Questions on a Two-Helix Binder and a Bacterial Cyclase

The surface in question is mostly helical. On this face of a bacterial cyclase, lysines and acidic residues surround a small patch of alanine, phenylalanine and proline, so a binder must satisfy charge and cover nonpolar surface at once. The binder is a 92-residue minibinder that makes its contacts through two helices. The structures and the binding outcomes described here all come from a prediction model, not from measurement, and whether any of these designs really binds is unknown.

Target sequence, the cyclase: MIRMVCRNKVADFAKWKSVFDSHSEAHNKAGLSLEDLWRGVEDSNEVVFIFKVADLDKAKAFISAPDAKEAGDRSGVIEGNYWFVE
Starting binder sequence: SRAEIRRLERQERDARREIPYFRRWIPESKEFLRELRAELRELIESGADPEEIAETREQIRLTRFYIVSLREMIPETIEELREKIRERRELQ

Predicted structure:
Amino acid sequence: MIRMVCRNKVADFAKWKSVFDSHSEAHNKAGLSLEDLWRGVEDSNEVVFIFKVADLDKAKAFISAPDAKEAGDRSGVIEGNYWFVE
Amino acid sequence: SRAEIRRLERQERDARREIPYFRRWIPESKEFLRELRAELRELIESGADPEEIAETREQIRLTRFYIVSLREMIPETIEELREKIRERRELQ
């Protein structure tokens, strides 16, 4: 089972979460289904979340597309990392 | 039930929002693809490292695949919307 582990530092969690939730159907159509989401104990604007990945090529295409960058900018993502794991 | 009708109404609103969103990203992704192709040409002409060229080729492949996926998602979302409308009307 492939998963995508994501970490974002965000400017404002509520704003970020609002934008994130508005993309849930787009995530699902890209084969990404949210499994878990956590906020940092020391910094609640550190967000860690995990997607199950149904189709690796779709997920890679989605995350590297200009759509994903615009969503990150609009939601206030300051920096982020992701890893595909199994 | 009223709860089922409300759920369908939310799904219809979401689908109606998604369709223009996917339609917007087709030309945006095509523009990105043009930029990648120009970059690839420059890398080849300059004799860049083969790994740099391969990375740009992979980005082009992924972007083309994404554009195809977007094109497929639009009629799928429209059909989903039609199904939700039909289901809601049957409950009303």
């Amino acid at each position: 089972m492939i998963r995508m582990v994501c970490r974002n530092k965000v400017a404002d969690f509520a704003k970020w979460k609002s934008v994130f939730d508005s993309h849930s159907e787009a995530h699902n159509k890209a084969g990404l289904s949210l499994e878990d989401l956590w906020r940092g104990v020391e910094d609640s604007n550190e967000v860690v979340f995990i997607f199950k990945v149904a189709d690796l090529d779709k997920a890679k295409a989605f995350i590297s597309a200009p759509d994903a960058k615009e969503a990150g900018d609009r939601s206030g993502v300051i920096e982020g990392n992701y890893w595909f794991v199994e | 039930s009223r709860a089922e009708i409300r759920r369908l109404e939310r799904q219809e609103r979401d689908a109606r929002r998604e369709i223009p969103y996917f339609r917007r990203w087709i030309p945006e992704s095509k523009e990105f693809l043009r930029e990648l192709r120009a970059e690839l040409r420059e890398l080849i002409e300059s004799g860049a490292d083969p790994e740099e060229i391969a990375e740009t080729r992979e980005q082009i492949r992924l972007t083309r695949f994404y554009i195809v996926s977007l094109r497929e998602m639009i009629p799928e979302t429209i059909e989903e919307l039609r199904e939700k409308i039909r289901e809601r009307r049957e409950l009303q």

In the starting model, the binder's helix 1 sets Trp25 against the target's Pro66, Asp67 and Glu70, while Tyr21 packs on His23 and Asp67 and hydrogen-bonds to Asp67. Phe22 packs on Ala26 and Lys29, and Glu18 forms a salt bridge with Lys29. From helix 2, Tyr66 covers Ala61, Phe62, Ala65 and Asp67, Arg61 pairs with Asp57, and Glu80 pairs with Lys29. This starting design is the first reference. Each design below is compared with the reference of the moment, which is replaced only when a design is predicted to do better.

The first substitution is M73A. Met73, on binder helix 2, packs against the target's Lys29. How would M73A change the interaction with the target?

It would strengthen it, by the model's prediction, so M73A is carried forward. Ala73 makes only slight contact with Lys29, so the contacts don't explain the gain. Perhaps a long nonpolar side chain was a poor partner for a charged lysine.

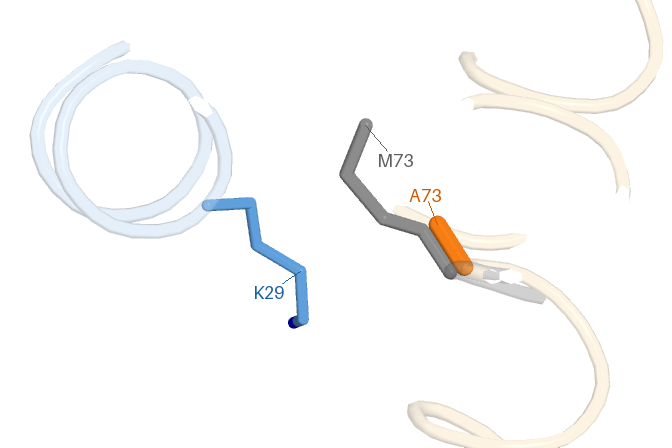
Close-up of M73A beside the target's Lys29, with the old side chain in gray, the new one in orange and the target residue in blue. Here and below, any dashes link polar atoms that lie close in one sampled model; only those that persist from model to model count as bonds in the text.

The next substitution is F32Y, on helix 1, where Phe32 packs on the target's Pro66. Is F32Y harmful or helpful?

Neither, apparently: predicted binding is about the same, and the reference keeps Phe32. Tyr32 still packs on Pro66, likely because both side chains are aromatic. Elsewhere, the binder's Gln59 gains a hydrogen bond to Ser64 and Glu18 loses its salt bridge with Lys29.

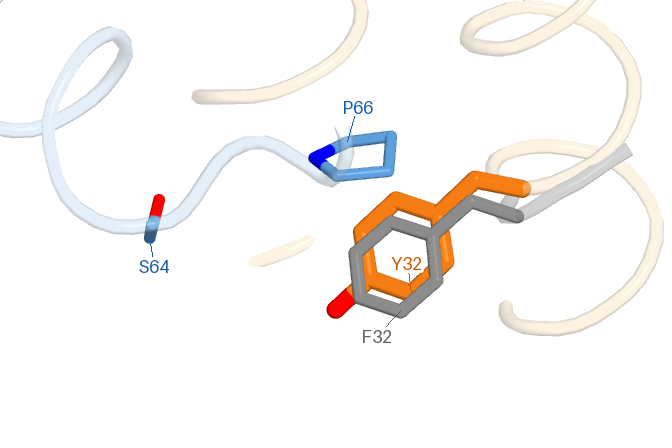
Close-up of F32Y with the target's Ser64 and Pro66.

Glu18, on helix 1, packs on the target's Glu25, a residue of like charge, and forms a salt bridge with Lys29. The substitution is E18N. Determine whether the E18N variant retains, exceeds, or falls short of the predicted binding of the reference.

It falls far short of it, and Glu18 stays. The model doesn't settle on a placement for Asn18. Asparagine is shorter and carries no charge, so it cannot replace the salt bridge with Lys29, which may be part of the loss.

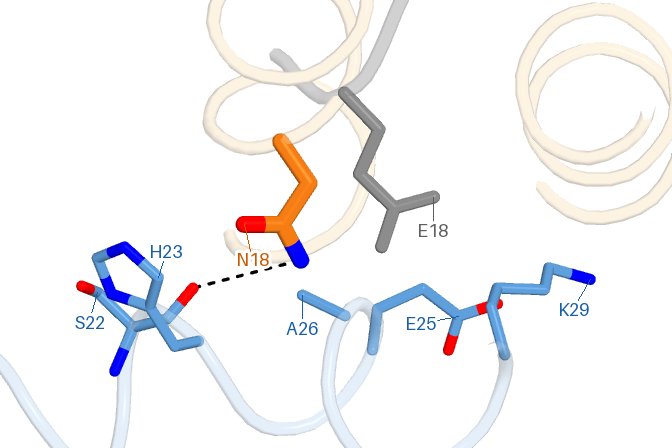
Close-up of E18N with the target's Ser22, His23, Glu25, Ala26 and Lys29.

Two substitutions on helix 2 come together: L62M and E80K. Leu62 packs on the target's Lys60 and Ala61, while Glu80 forms a salt bridge with Lys29. Tighter or looser binding after L62M and E80K?

Much looser, according to the prediction, and neither is kept. Neither new side chain is placed with confidence. Lys80 would bring positive charge to where Glu80 met a lysine, a plausible source of trouble, but this design alone cannot separate the two changes.

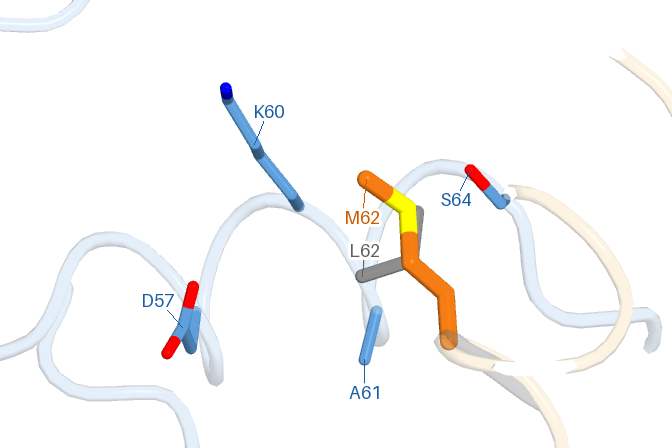
Close-up of L62M with the target's Asp57, Lys60, Ala61 and Ser64.

Another pair follows: E28M on helix 1 and F65W on helix 2. Glu28 only grazes the target's Pro66, whereas Phe65 packs on Asp57 and Lys58. How would E28M and F65W change the interaction with the target?

They would weaken it greatly, the model predicts, and the reference is unchanged. Neither Met28 nor Trp65 has a reliable modelled position, so no new contacts can be read. Tryptophan's extra bulk may be hard to fit at position 65, though the pair leaves the blame undivided.

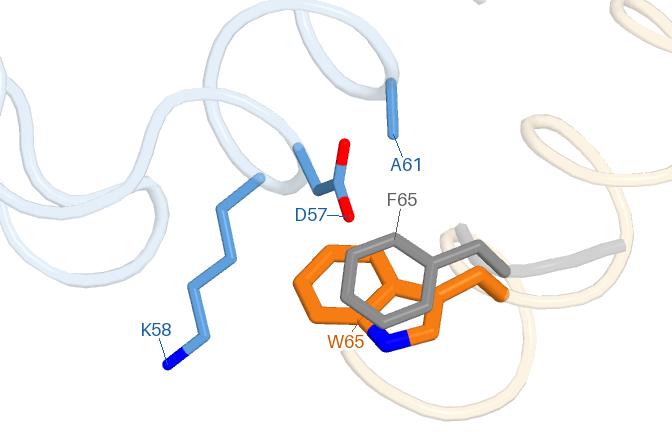
Close-up of F65W with the target's Asp57, Lys58 and Ala61.

Trp25, on helix 1, lies against the target's Pro66, Asp67 and Glu70. The substitution is W25H. Is W25H harmful or helpful?

Harmful, apparently: binding is predicted to be weaker, and Trp25 stays. The model gives no dependable position for His25. Histidine is aromatic too, but smaller and more polar, so it probably covers Pro66 less well.

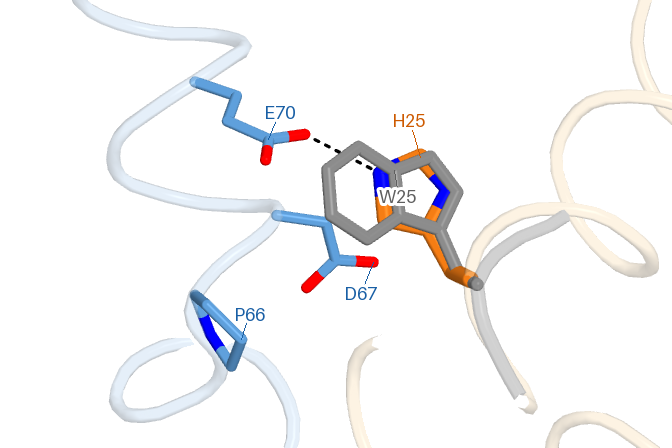
Close-up of W25H with the target's Pro66, Asp67 and Glu70.

L62M now appears by itself, replacing the Leu62 that packs on the target's Lys60 and Ala61. Determine whether the L62M variant retains, exceeds, or falls short of the predicted binding of the reference.

It retains it, more or less, and the reference keeps Leu62. Met62 packs on the same two residues, as might be expected of another flexible nonpolar side chain. Phe65 gains contact with Ala61, while Glu18 and Arg61 lose their salt bridges with Lys29 and Asp57. Since L62M alone is nearly neutral, the earlier large loss points to E80K, or to the combination.

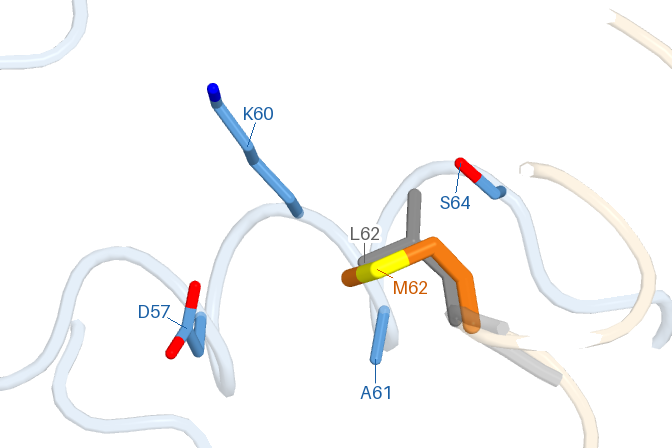
Close-up of L62M, introduced alone, with the target's Asp57, Lys60, Ala61 and Ser64.

A15L on helix 1 is paired with S69T on helix 2. Neither Ala15 nor Ser69 holds a steady contact with the target. Tighter or looser binding after A15L and S69T?

Neither, really: the predicted binding is about the same, and both substitutions are dropped. Leu15 still finds no steady contact, and Thr69 only brushes Lys29 and Lys58. Glu18 loses its salt bridge with Lys29. With so little new contact, a small effect is unsurprising.

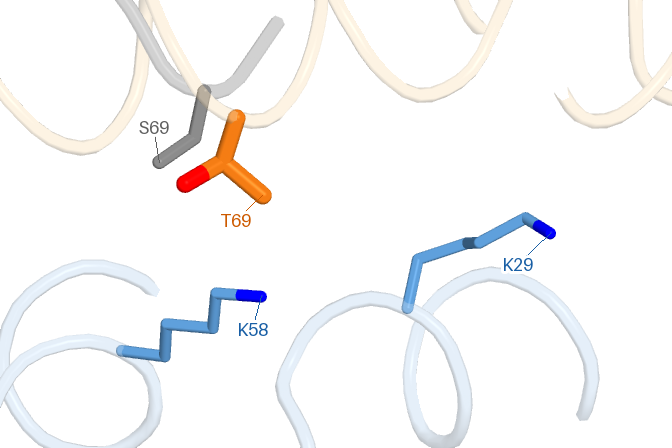
Close-up of S69T with the target's Lys29 and Lys58.

F65W returns without a partner. Phe65 packs on the target's Asp57 and Lys58. How would F65W change the interaction with the target?

It would weaken it, by prediction, so Phe65 remains. Trp65 again has no trustworthy placement. The result suggests that F65W contributed to the larger loss seen when it came with E28M, and excess size is a reasonable guess at the cause.

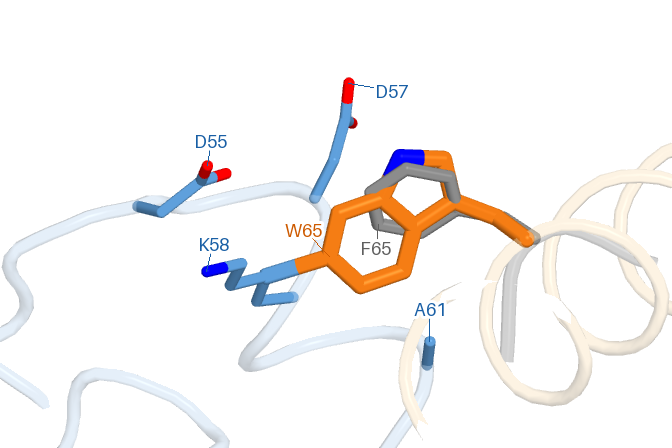
Close-up of F65W, introduced alone, with the target's Asp55, Asp57, Lys58 and Ala61.

At position 25, the substitution is now W25D. Trp25 still packs on the target's Pro66, Asp67 and Glu70. Is W25D harmful or helpful?

Harmful, apparently, with weaker binding predicted, and Trp25 is retained. The pose of Asp25 is uncertain. An aspartate offers little nonpolar surface for Pro66 and would add negative charge near two acidic residues, which probably counts against it.

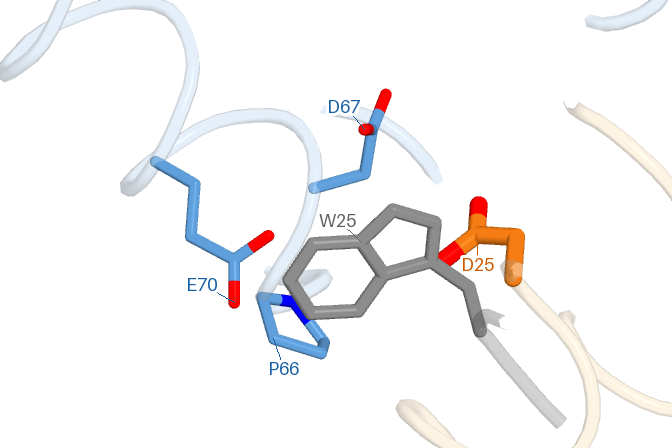
Close-up of W25D with the target's Pro66, Asp67 and Glu70.

The next substitution is F65I, again replacing the Phe65 that packs on the target's Asp57 and Lys58. Determine whether the F65I variant retains, exceeds, or falls short of the predicted binding of the reference.

It exceeds it by a large margin, and F65I joins M73A in the reference. Ile65 packs on Asp57 and Ala61, and Ala73 now packs on Lys29, although Glu18 loses its salt bridge there. A more compact nonpolar side chain may suit the neighborhood of the small Ala61 better.

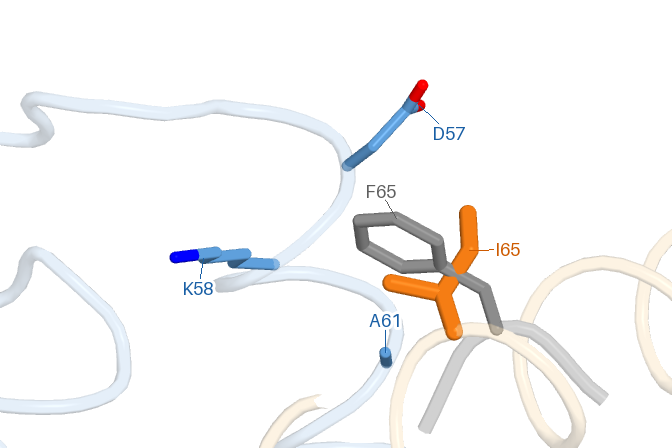
Close-up of F65I with the target's Asp57, Lys58 and Ala61.

W25K on helix 1 and A73Q on helix 2 arrive together. Trp25 packs on the target's Pro66, Asp67 and Glu70, and Ala73 packs on Lys29. Tighter or looser binding after W25K and A73Q?

Much looser, the model predicts, and the reference stands. Lys25 forms salt bridges with Asp67 and Glu70 but no longer packs on Pro66, while Gln73 still packs on Lys29. The new charge pairs may not repay the lost aromatic surface, though A73Q could share the blame.

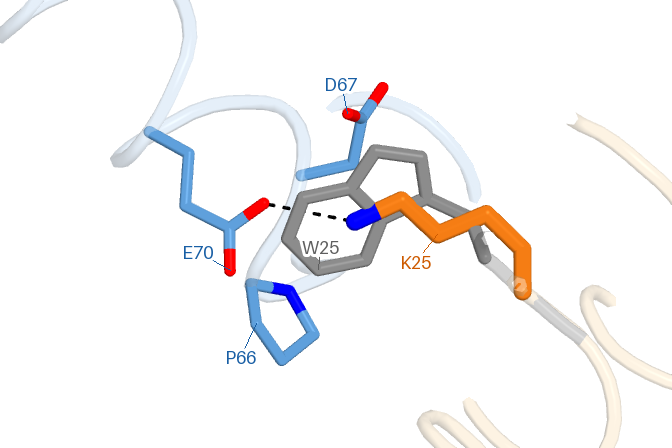
Close-up of W25K with the target's Pro66, Asp67 and Glu70.

The substitution S29K is on helix 1, where Ser29 has only a glancing contact with the target's Pro66. How would S29K change the interaction with the target?

It would weaken it greatly, according to the prediction, so Ser29 stays. The model is unsure where Lys29 of the binder goes. A long charged side chain may be awkward beside a nonpolar proline, but the contacts don't account for so large a loss.

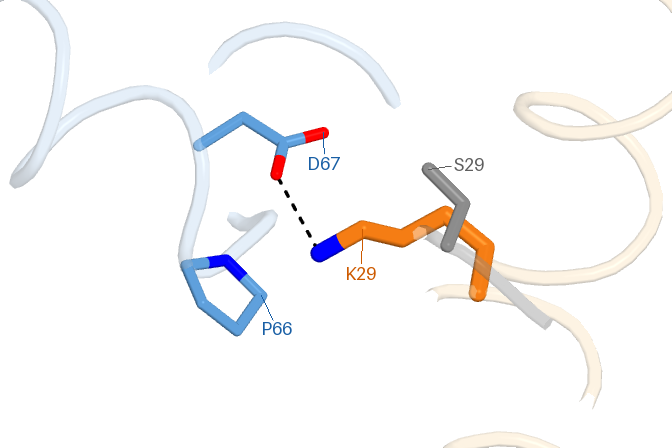
Close-up of S29K on the binder with the target's Pro66 and Asp67.

Glu72, on helix 2, lightly touches the target's Lys58. The substitution is E72Q. Is E72Q harmful or helpful?

Neither, apparently: predicted binding is about the same, and Glu72 is kept. Gln72 makes the same light contact with Lys58. Glu72 had no salt bridge to lose, which may be why removing its charge matters little.

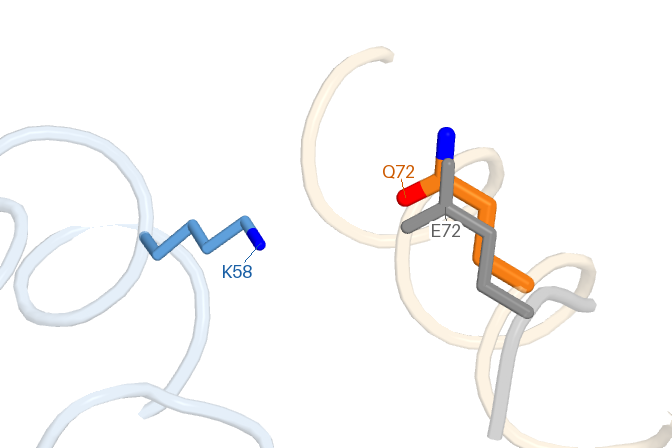
Close-up of E72Q with the target's Lys58.

Position 65 changes again, with I65N. Ile65 packs on the target's Asp57 and Ala61. Determine whether the I65N variant retains, exceeds, or falls short of the predicted binding of the reference.

It falls far short of it, and Ile65 stays. Asn65 has no steady contact with the target. Its polar side chain probably cannot replace the nonpolar packing that isoleucine supplies.

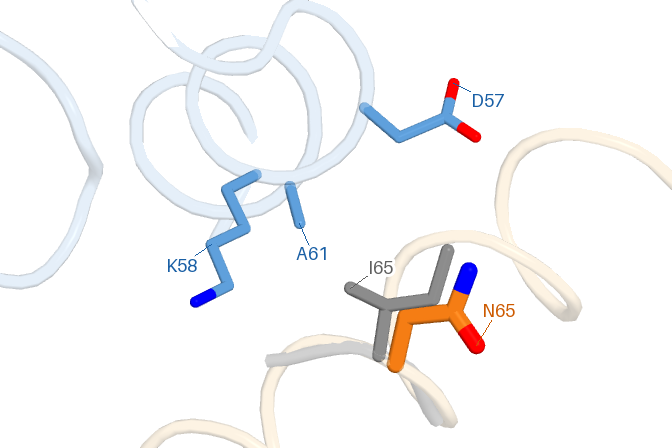
Close-up of I65N with the target's Asp57, Lys58 and Ala61.

E28K on helix 1 is combined with S69T on helix 2. Glu28 grazes the target's Pro66, and Ser69 has no steady contact. Tighter or looser binding after E28K and S69T?

Tighter, by prediction, and both substitutions enter the reference. Lys28 has no steady contact, and Thr69 only skims Lys29 and Lys58. These contacts don't explain the improvement, and neither substitution can be credited alone.

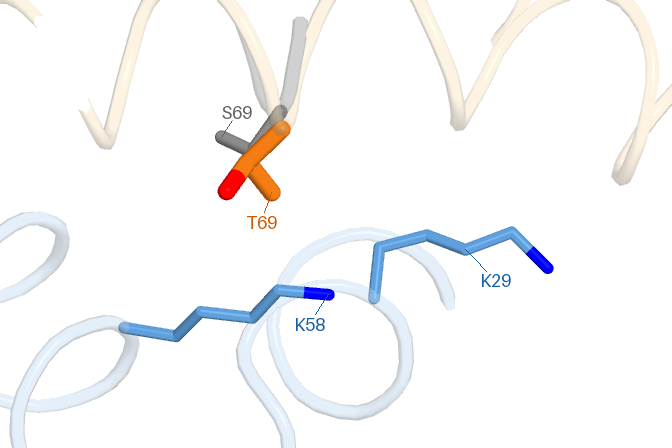
Close-up of S69T with the target's Lys29 and Lys58, in the design that also carries E28K.

The next pair, I65Q and E76Y, lies on helix 2. Ile65 now packs on the target's Asp57, Lys58 and Ala61, and Glu76 forms a salt bridge with Lys29. How would I65Q and E76Y change the interaction with the target?

They would weaken it greatly, the model predicts, and neither is adopted. Gln65 keeps only Ala61, and Tyr76 packs on Lys29 without the salt bridge. Gln59 also loses its hydrogen bond to Ser64, and Glu18 again sits near the like-charged Glu25. Lost nonpolar packing and lost charge pairing may both contribute.

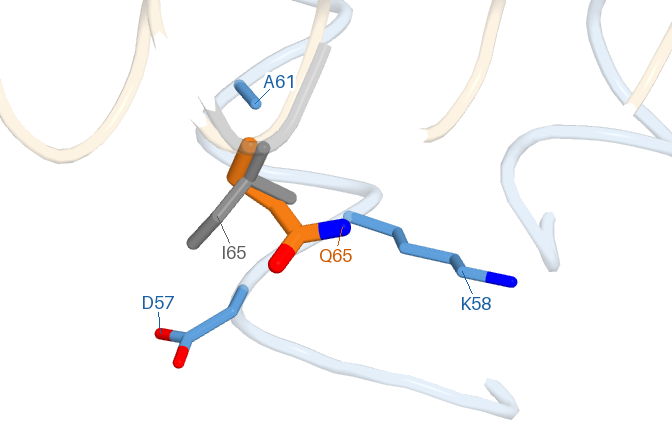
Close-up of I65Q with the target's Asp57, Lys58 and Ala61.

Two helix 1 substitutions come next: D14N and F32Y. Asp14 has no steady contact with the target, while Phe32 packs on Pro66. Are D14N and F32Y harmful or helpful?

Helpful, apparently: tighter binding is predicted, and both are carried forward. Asn14 hydrogen-bonds to Ser24, and Tyr32 still packs on Pro66. Because F32Y was nearly neutral in an earlier reference, the new polar contact from Asn14 is a likely contributor, but the pair doesn't prove it.

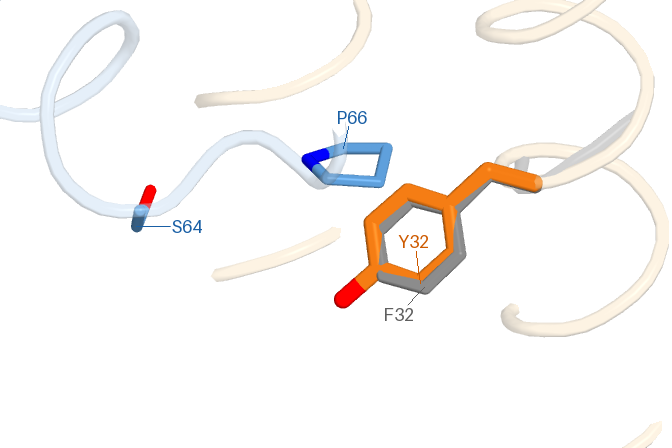
Close-up of F32Y with the target's Ser64 and Pro66, in the design that also carries D14N.

The substitution L62E replaces the Leu62 that packs on the target's Lys60 and Ala61. Determine whether the L62E variant retains, exceeds, or falls short of the predicted binding of the reference.

It falls short of it, and Leu62 stays. Glu62 packs on Ala61 and hydrogen-bonds to Ser64, but contact with Lys60 is gone. Gln59 loses its own hydrogen bond to Ser64, while Glu72 gains a salt bridge with Lys58. The new polar contacts probably don't make up for the nonpolar side chain.

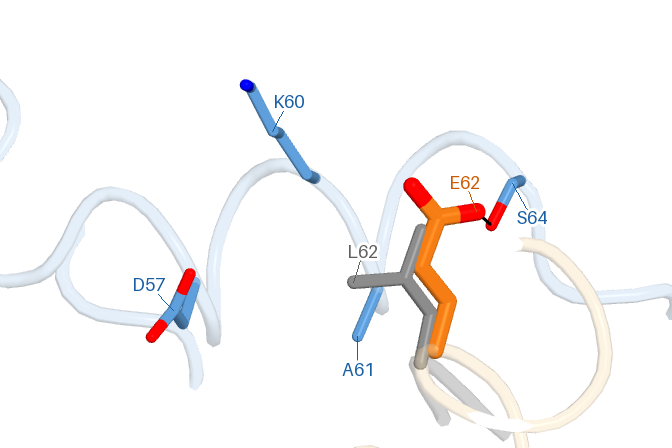
Close-up of L62E with the target's Asp57, Lys60, Ala61 and Ser64.

The best design overall is therefore the one carrying M73A, F65I, E28K, S69T, D14N and F32Y. Its predicted binding is far stronger than that of the starting design, and its interface is modelled with confidence.

Final binder sequence: SRAEIRRLERQERNARREIPYFRRWIPKSKEYLRELRAELRELIESGADPEEIAETREQIRLTRIYIVTLREAIPETIEELREKIRERRELQ

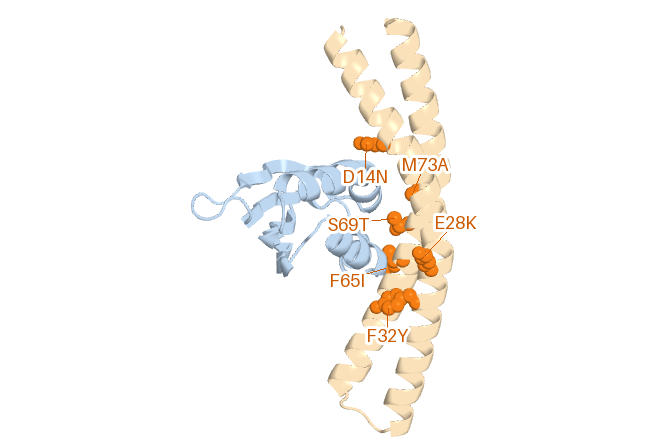
The whole final complex, with the target in pale blue, the binder in pale orange, and the side chains that differ from the start as orange spheres.

What does this target want from a binder? The predictions favor a nonpolar core with well-placed charge around it. At position 25, keep tryptophan over Pro66, Asp67 and Glu70: histidine and aspartate each do worse, and lysine fails in company with A73Q. At position 65, choose isoleucine beside Asp57, Lys58 and Ala61. Phenylalanine is less favored, tryptophan worse still, and asparagine very poor, as is glutamine when paired with E76Y. At position 62, leucine or methionine serves against Lys60 and Ala61, but glutamate does not.

Around that core, keep Glu18, which in the final model hydrogen-bonds to His23 and to the backbone of Ala26. Glu80 is best kept for its salt bridge with Lys29, though its reversal to lysine was seen only alongside L62M. Alanine is favored over methionine at position 73, and an aromatic residue suits position 32 against Pro66. Avoid lysine at position 29. The gains involving Asn14, Lys28 and Thr69 came in pairs, so their separate worth is open. Tyr21 and Tyr66, which both pack on and hydrogen-bond to Asp67, and Arg61, which pairs with Asp57, were never varied; their modelled contacts are a reason to keep them, not proof that they are essential.